# A nanobody on the winged helix-turn-helix regulator from Candidatus Competibacteraceae

The target is a winged helix-turn-helix transcriptional regulator from a Candidatus Competibacteraceae bacterium, and the sequence shown may be one domain of it. Proteins of this family typically bind DNA and control transcription. The binder is a nanobody, a single antibody domain that contacts its target mainly through three loops, CDR1, CDR2 and CDR3. All structures and all gains or losses in binding described here come from a prediction model; none was measured in a laboratory. Residues are numbered sequentially along each chain as shown, not by an antibody scheme.

Target sequence: MLIKSDYPSDKSGNAEYLLDRSNESLWCDGREIKLRPKLYILLDYMIKNPMRLLTLDELLNKVWPDAYVSPEIIKTYVHDLRKILHDDPDNPRFIVTVRRRGYTFIGRIAIKPAPVEGRPHTHDDPGFHF

Starting nanobody sequence: QVQLQESGGGLVQAGGSLRLSCTASGRTFRIFAMGWFRQAPGKEREFVATVLWIVNIPDYADSVKGRFTISRDNAKNTVYLQMNSLKPEDTAVYYCAATTTGKYSSSSDYDYWGQGTQVTVSS

The modelled site lies late in the target chain. Strand residues Val96, Val98, Arg99, Arg101 and Thr104 form much of it, with Asp90 and Pro92 in a neighboring loop and Met51 and Leu53 contributing from earlier in the chain. It therefore combines a greasy surface with a strongly basic stretch and one nearby acid.

In the starting pose, the binder's Phe32 in CDR1 rests against target Pro92 and Val96. From CDR2, Ile54, Val55 and Ile57 cover hydrophobic target residues, the backbone of Pro58 hydrogen-bonds to Arg101, and Asp59 forms a salt bridge with Arg99. From CDR3, Gly102 pairs backbone to backbone with Asp90, Lys103 forms a salt bridge with the same Asp90, and Tyr104 lies against Arg99 while its side chain hydrogen-bonds to that residue's backbone.

Each mutant below is built on the best sequence so far, called the parent sequence, and is compared with it.

1. The first mutant combines F32Y in CDR1, L52I in CDR2 and G102N in CDR3. Under these three changes, predicted affinity for the target goes up, and the triple mutant becomes the parent sequence. Phe32 had only hydrophobic contacts; Tyr32 lies against Asp90 and Pro92 and adds a side-chain hydrogen bond to the backbone of Thr97. Ile52 sits firmly on Val98, where Leu52 made only marginal contact. Asn102 keeps a backbone hydrogen bond to Asp90. The whole pose also shifts: Ile54 now meets Ile106, Val55 reaches Val96 and Thr101 touches Asp90, while the salt bridge from Asp59 to Arg99 is lost. The added tyrosine hydroxyl probably suits the exposed strand backbone, but the three changes came together and cannot be credited separately.

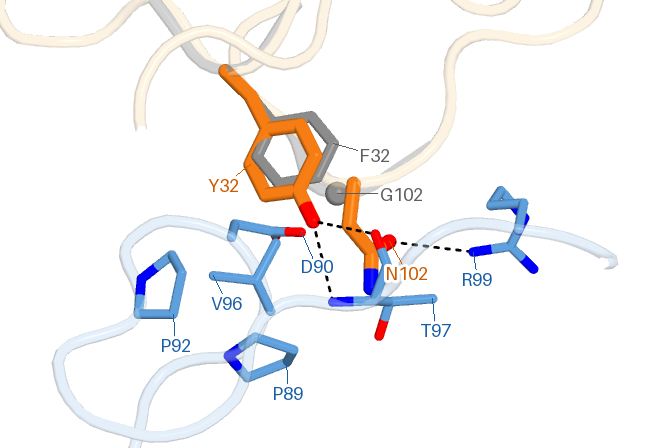
The F32Y and G102N changes, with the old side chains in gray, the new ones in orange and target residues including Asp90, Pro92 and Thr97 in blue. Only one of the repeated predictions is pictured each time, with dashes for its possible hydrogen bonds; only those that persist from model to model count as bonds in the text.

2. The next mutant carries three neighboring changes in CDR3: T101R, N102T and Y104L. Honestly, the T101R, N102T, Y104L mutant looks like a large step backward in the predictions, and the parent sequence stays. In the parent, Thr101 touches Asp90, the backbone of Asn102 hydrogen-bonds to Asp90, and Tyr104 both covers Arg99 and hydrogen-bonds to its backbone. The model finds no reliable placement for the mutant. Leucine has neither an aromatic ring nor a hydroxyl, so the loss of Tyr104 may contribute, though the shared result cannot be divided among the three changes.

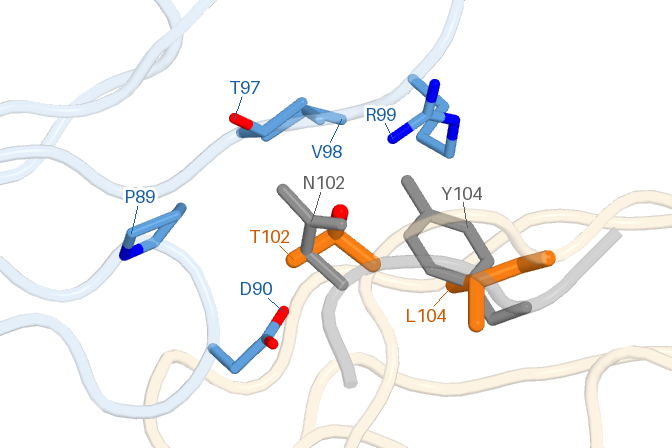
The N102T and Y104L changes, shown near target residues Asp90, Val98 and Arg99.

3. A single change in CDR3 follows: N102G, which restores the starting residue at this position. N102G seems to diminish predicted affinity, and by a wide margin, so Asn102 is kept. The parent's contact here is a backbone hydrogen bond to Asp90, which glycine could in principle also make, yet the bound pose is no longer predicted with confidence. One plausible inference is that glycine leaves the loop too flexible. The result also shows that the parent sequence, as modelled, depends on Asn102.

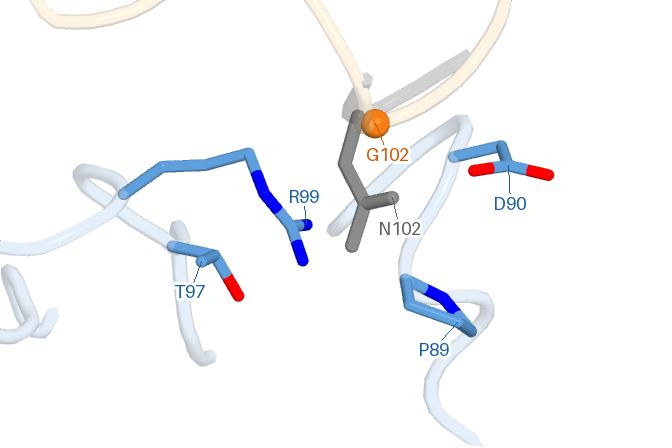
The N102G change, shown near target residues Pro89, Asp90, Thr97 and Arg99.

4. Next in CDR3 is K103W, which replaces a long, charged side chain with a large aromatic one. Under K103W, predicted affinity for the target goes down sharply, and the parent sequence is unchanged. After the earlier shift in pose, Lys103 sits close to Arg99, a residue of the same charge. Removing that charge might have been expected to help, so the listed contacts do not explain the loss. The bulk of tryptophan may be what the loop cannot accommodate, but this is only a guess.

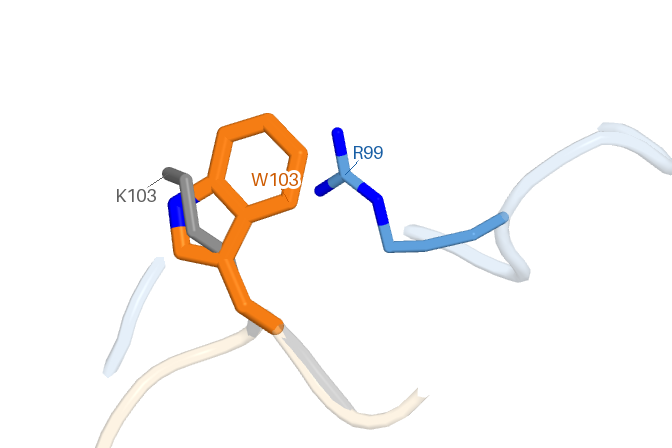
The K103W change, shown near target residue Arg99.

5. Position 102 is tested again, this time with a large aromatic residue: N102Y. Honestly, the N102Y mutant looks like a serious step backward in predicted binding, and Asn102 remains. The parent residue holds Asp90 through its backbone, an interaction that does not formally require an asparagine side chain. Even so, the model loses the complex. Tyrosine is much larger than asparagine, so crowding beside the target loop is a reasonable inference.

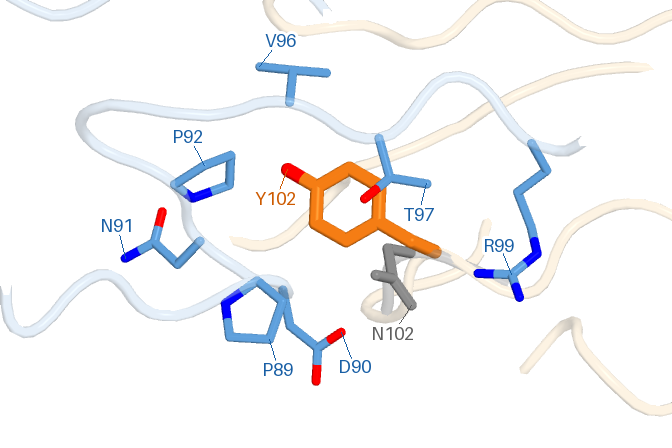
The N102Y change, shown near target residues including Asp90, Pro92 and Arg99.

6. In CDR2, the change D59N removes a negative charge while barely altering the size of the side chain. D59N seems to diminish predicted affinity greatly, and the parent sequence stands. Since the pose shifted, Asp59 has formed its salt bridge with Arg100 rather than Arg99. Asparagine is neutral and cannot form a salt bridge, and no dependable pose is predicted for the mutant. The likely reason is the lost charge pairing on this basic part of the target.

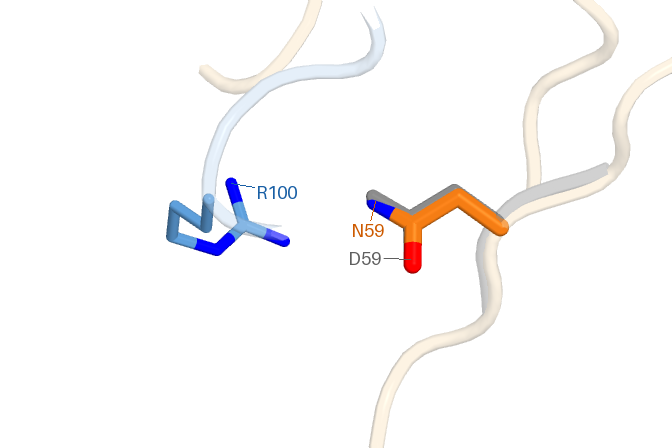
The D59N change, shown near target residue Arg100.

7. Also in CDR2, I54K exchanges a hydrophobic side chain for a long, positively charged one. Under I54K, predicted affinity for the target goes up, and the mutant becomes the new parent sequence. Ile54 had rested against Ile106. Lys54 gives up that contact and instead hydrogen-bonds through its side chain to Asn91 and to the backbone of Pro92. As this is a single change, the predicted gain belongs to it. A long polar side chain seems better matched to the hydrogen-bonding groups of this loop than a greasy one.

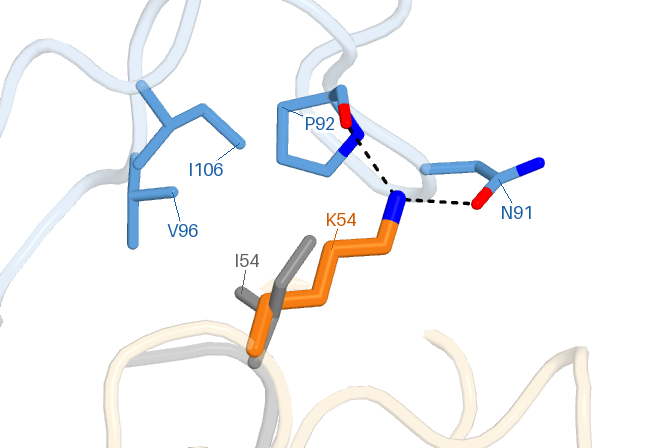
The I54K change, shown near target residues Asn91, Pro92, Val96 and Ile106.

8. The next mutant joins K54I, which reverses the change just adopted, with N102G and S105G in CDR3. Honestly, the K54I, N102G, S105G mutant looks like a large step backward in the predictions, and none of its changes is carried forward. At stake are the hydrogen bonds of Lys54 to Asn91 and Pro92, the contacts of Asn102 with Pro89 and Asp90, and a hydrogen bond from Ser105 to Arg100. No credible bound pose remains. N102G was harmful alone in an earlier parent and may account for much of this, but the shares of the other two changes remain unknown.

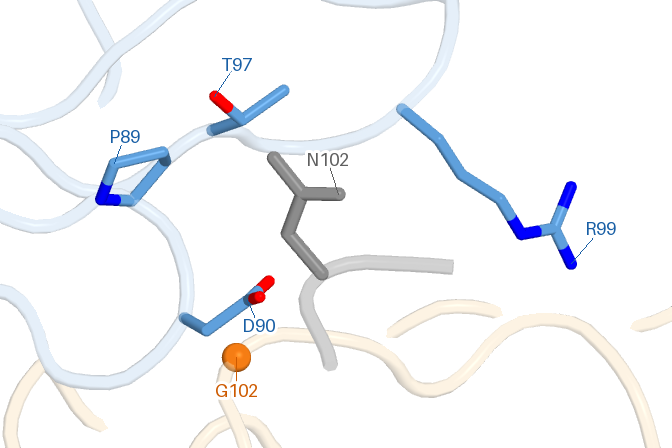
The N102G change, shown near target residues Pro89, Asp90, Thr97 and Arg99.

9. Position 59 in CDR2 now receives the opposite charge: D59R. D59R seems to diminish predicted affinity, again by a wide margin, and Asp59 is retained. In the parent it forms a salt bridge with target Arg100. Arginine would place like charge against like, and the model cannot settle on a binding mode. With D59N also failing in the predictions, the inference is that this position needs a negative charge.

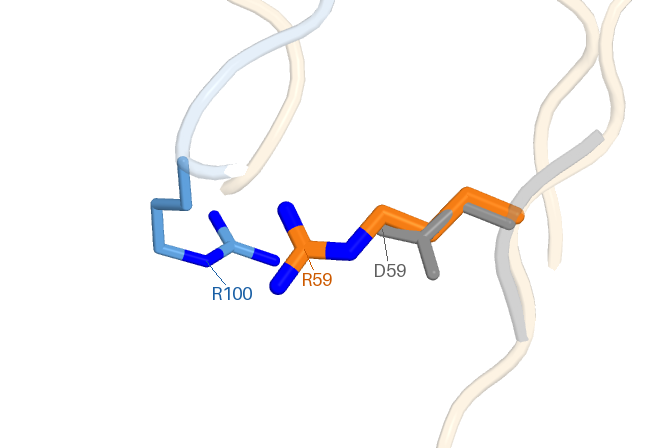
The D59R change, shown near target residue Arg100.

10. In CDR3, T100N swaps one small polar residue for a slightly larger one. Under T100N, predicted affinity for the target holds steady, and the parent sequence is kept. Both Thr100 and Asn100 lie at the margin of the interface, with only a slight approach to Asp90. Elsewhere, the binder's Arg30 gains contact with Asn91, without any visible benefit overall. A side chain so lightly engaged probably has little influence either way.

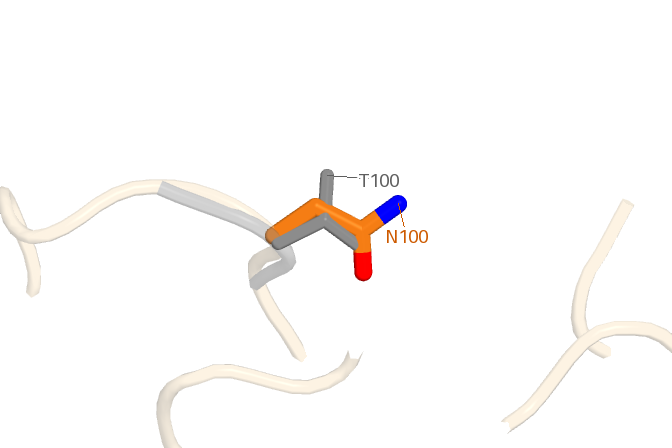
The T100N change, with no target residue close enough to be drawn.

11. The next mutant joins I52T in CDR2 with Y104E and S105Y in CDR3. Honestly, the I52T, Y104E, S105Y mutant looks like a large step backward in predicted binding, and the parent sequence remains. Ile52 covers Val96 and Val98, Tyr104 engages Arg99 by contact and by a hydrogen bond to its backbone, and Ser105 hydrogen-bonds to Arg100. The changes put all of these at risk, and the modelled complex is lost. Threonine is a less hydrophobic partner for two valines, which may matter, but the three effects cannot be separated.

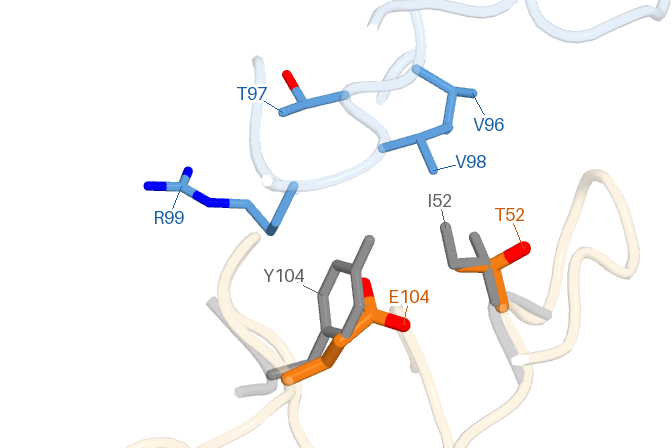
The I52T and Y104E changes, shown near target residues Val96, Thr97, Val98 and Arg99.

12. At position 105 in CDR3, S105T adds one methyl group and keeps the hydroxyl. S105T seems to enhance predicted affinity, and the mutant becomes the parent sequence. Ser105 had hydrogen-bonded to Arg100; Thr105 loses that bond and lies against Arg99 instead. The extra methyl group probably provides useful contact with the arginine side chain, enough in the model to outweigh the lost hydrogen bond.

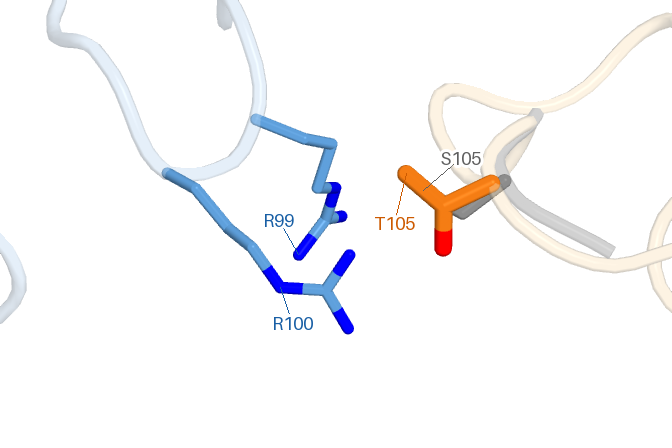
The S105T change, shown near target residues Arg99 and Arg100.

13. In CDR1, R30S replaces a long, positively charged side chain with a short, neutral one. Under R30S, predicted affinity for the target goes down, though less drastically than in the mutants whose pose is lost, and Arg30 is kept. Neither residue makes a lasting contact with the target, so the contacts do not explain the result. An indirect effect is possible, but nothing in the model identifies one.

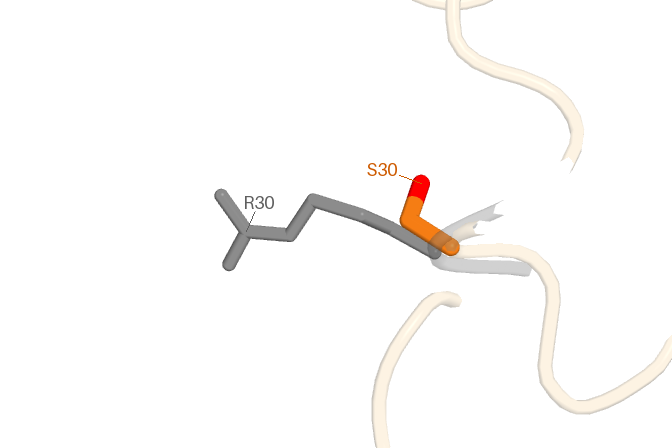
The R30S change, with no target residue close enough to be drawn.

14. In CDR2, P58N replaces a rigid residue with a flexible polar one. Honestly, the P58N mutant looks like a major step backward in the predictions, and Pro58 stays. Its backbone hydrogen-bonds to target Arg101. Asparagine also has a backbone that could bond, yet the predicted pose falls apart. Proline's restricted backbone may hold the loop in the shape this contact needs.

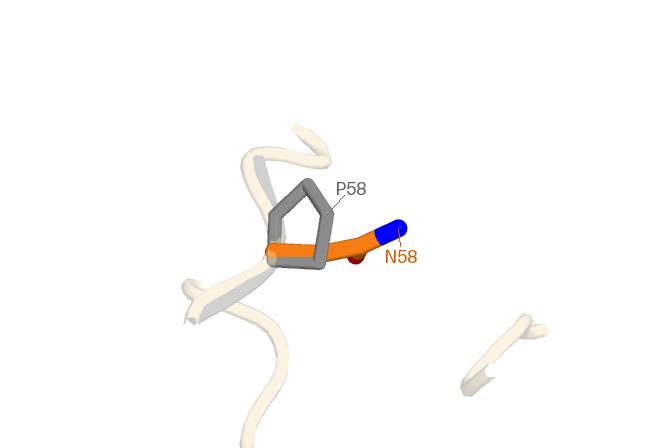
The P58N change, with no target residue close enough to be drawn.

15. Position 104 in CDR3 is now tested alone, with Y104R. Y104R seems to diminish predicted affinity severely, and Tyr104 is retained. The tyrosine covers Arg99 and hydrogen-bonds through its side chain to that residue's backbone. Arginine gives up the aromatic ring and brings a positive charge toward another, and the model no longer supports a bound pose. Repulsion between the two arginines is a likely contributor.

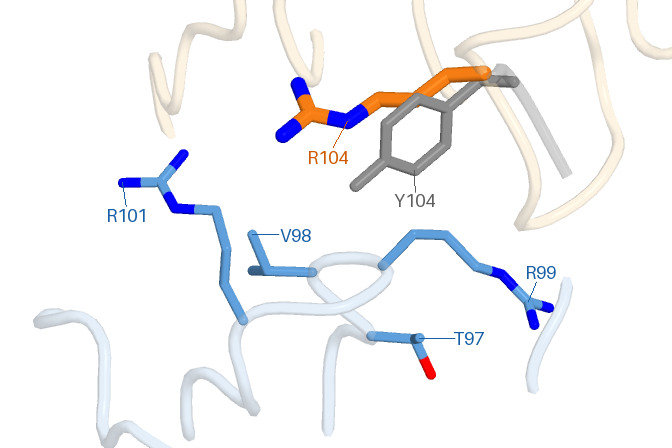
The Y104R change, shown near target residues Thr97, Val98, Arg99 and Arg101.

16. In CDR2, V55F enlarges a hydrophobic side chain without changing its basic character. Under V55F, predicted affinity for the target goes down steeply, and Val55 is kept. The valine sits against Val96 and Thr104. Phenylalanine is just as greasy but far bulkier, and the mutant has no trustworthy pose. The likely inference is that the space here suits a small side chain.

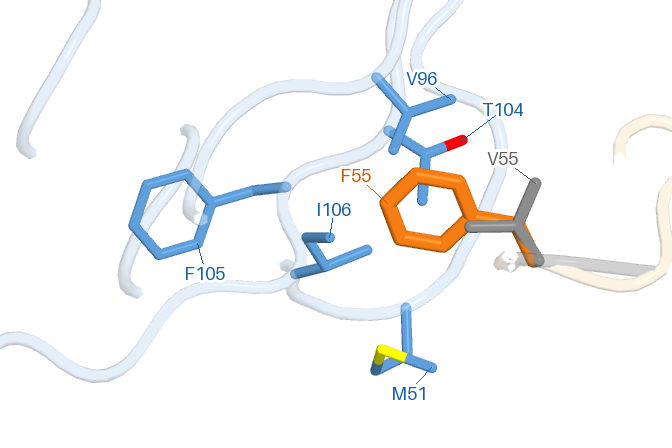
The V55F change, shown near target residues including Val96, Thr104 and Ile106.

17. In CDR3, T101G removes a side chain altogether. Honestly, the T101G mutant looks like a large step backward in predicted binding, and Thr101 remains. The threonine lies against target Asp90. Glycine has no side chain to make that contact and also loosens the loop, and the model fails to hold the complex. Either effect could be responsible.

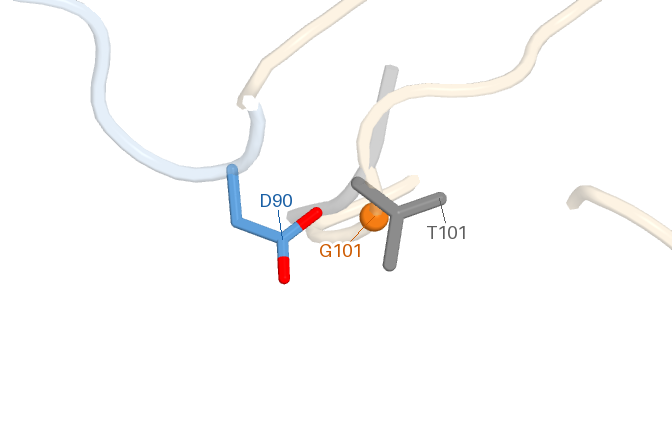
The T101G change, shown near target residue Asp90.

18. Position 102 receives a residue almost identical in size to asparagine but negatively charged: N102D. N102D seems to diminish predicted affinity by a wide margin, and the parent sequence is unchanged. Here the backbone of Asn102 hydrogen-bonds to Asp90 and Arg99, and its side chain also hydrogen-bonds to Arg99. An acid might be expected to welcome the arginine, but it also brings negative charge close to Asp90. That repulsion may explain why no firm pose is predicted.

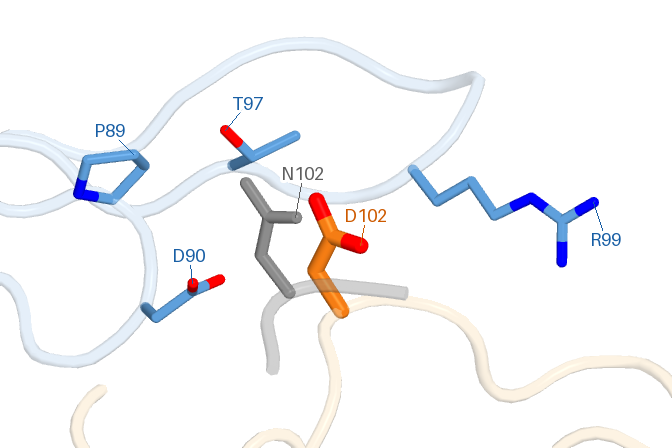
The N102D change, shown near target residues Pro89, Asp90, Thr97 and Arg99.

The best sequence overall is the parent sequence left by S105T. It differs from the starting nanobody by F32Y, L52I, I54K, G102N and S105T; its predicted affinity is far better, and its interface is modelled with confidence.

Final nanobody sequence: QVQLQESGGGLVQAGGSLRLSCTASGRTFRIYAMGWFRQAPGKEREFVATVIWKVNIPDYADSVKGRFTISRDNAKNTVYLQMNSLKPEDTAVYYCAATTTNKYTSSSDYDYWGQGTQVTVSS

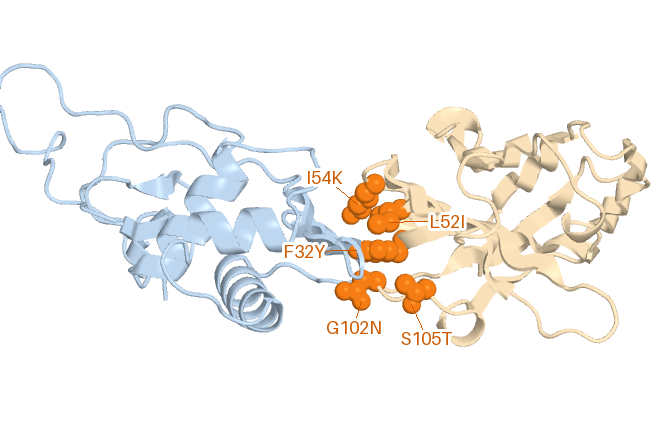
The whole final complex, with the target in pale blue, the binder in pale orange and the side chains that differ from the start as orange spheres.

What this target wants from a binder, as far as the predictions go, is a close match to three neighboring surfaces. The first is the hydrophobic strand face around Val96 and Val98. Here the predictions favor compact, branched side chains: Val55, which does not tolerate phenylalanine, and Ile52, although the evidence at position 52 comes only from combined changes.

The second is the basic stretch from Arg99 to Arg101. The predictions favor an acid at position 59, where both neutral and positive replacements fail, and tyrosine at 104, where arginine fails alone and leucine and glutamate fail in company. Threonine at 105 is preferred to serine, and proline at 58 to asparagine.

The third is the loop from Pro89 to Pro92. Lys54 suits it through hydrogen bonds, and Thr101 should not be reduced to glycine. Asn102 is the most exacting position: glycine, tyrosine and aspartate each fail alone, so neither flexibility, bulk nor negative charge is a safe substitute. Tyr32 also fits this region in the model, but its own share of the gain was never isolated.

Around these surfaces, tryptophan at 103 is best avoided, Arg30 is better kept for reasons the contacts do not reveal, and position 100 appears tolerant of at least asparagine. The broader lesson is that a contact made by the backbone does not make its side chain interchangeable: at positions 58 and 102, the predictions favor keeping the residue that seems to hold the loop in place.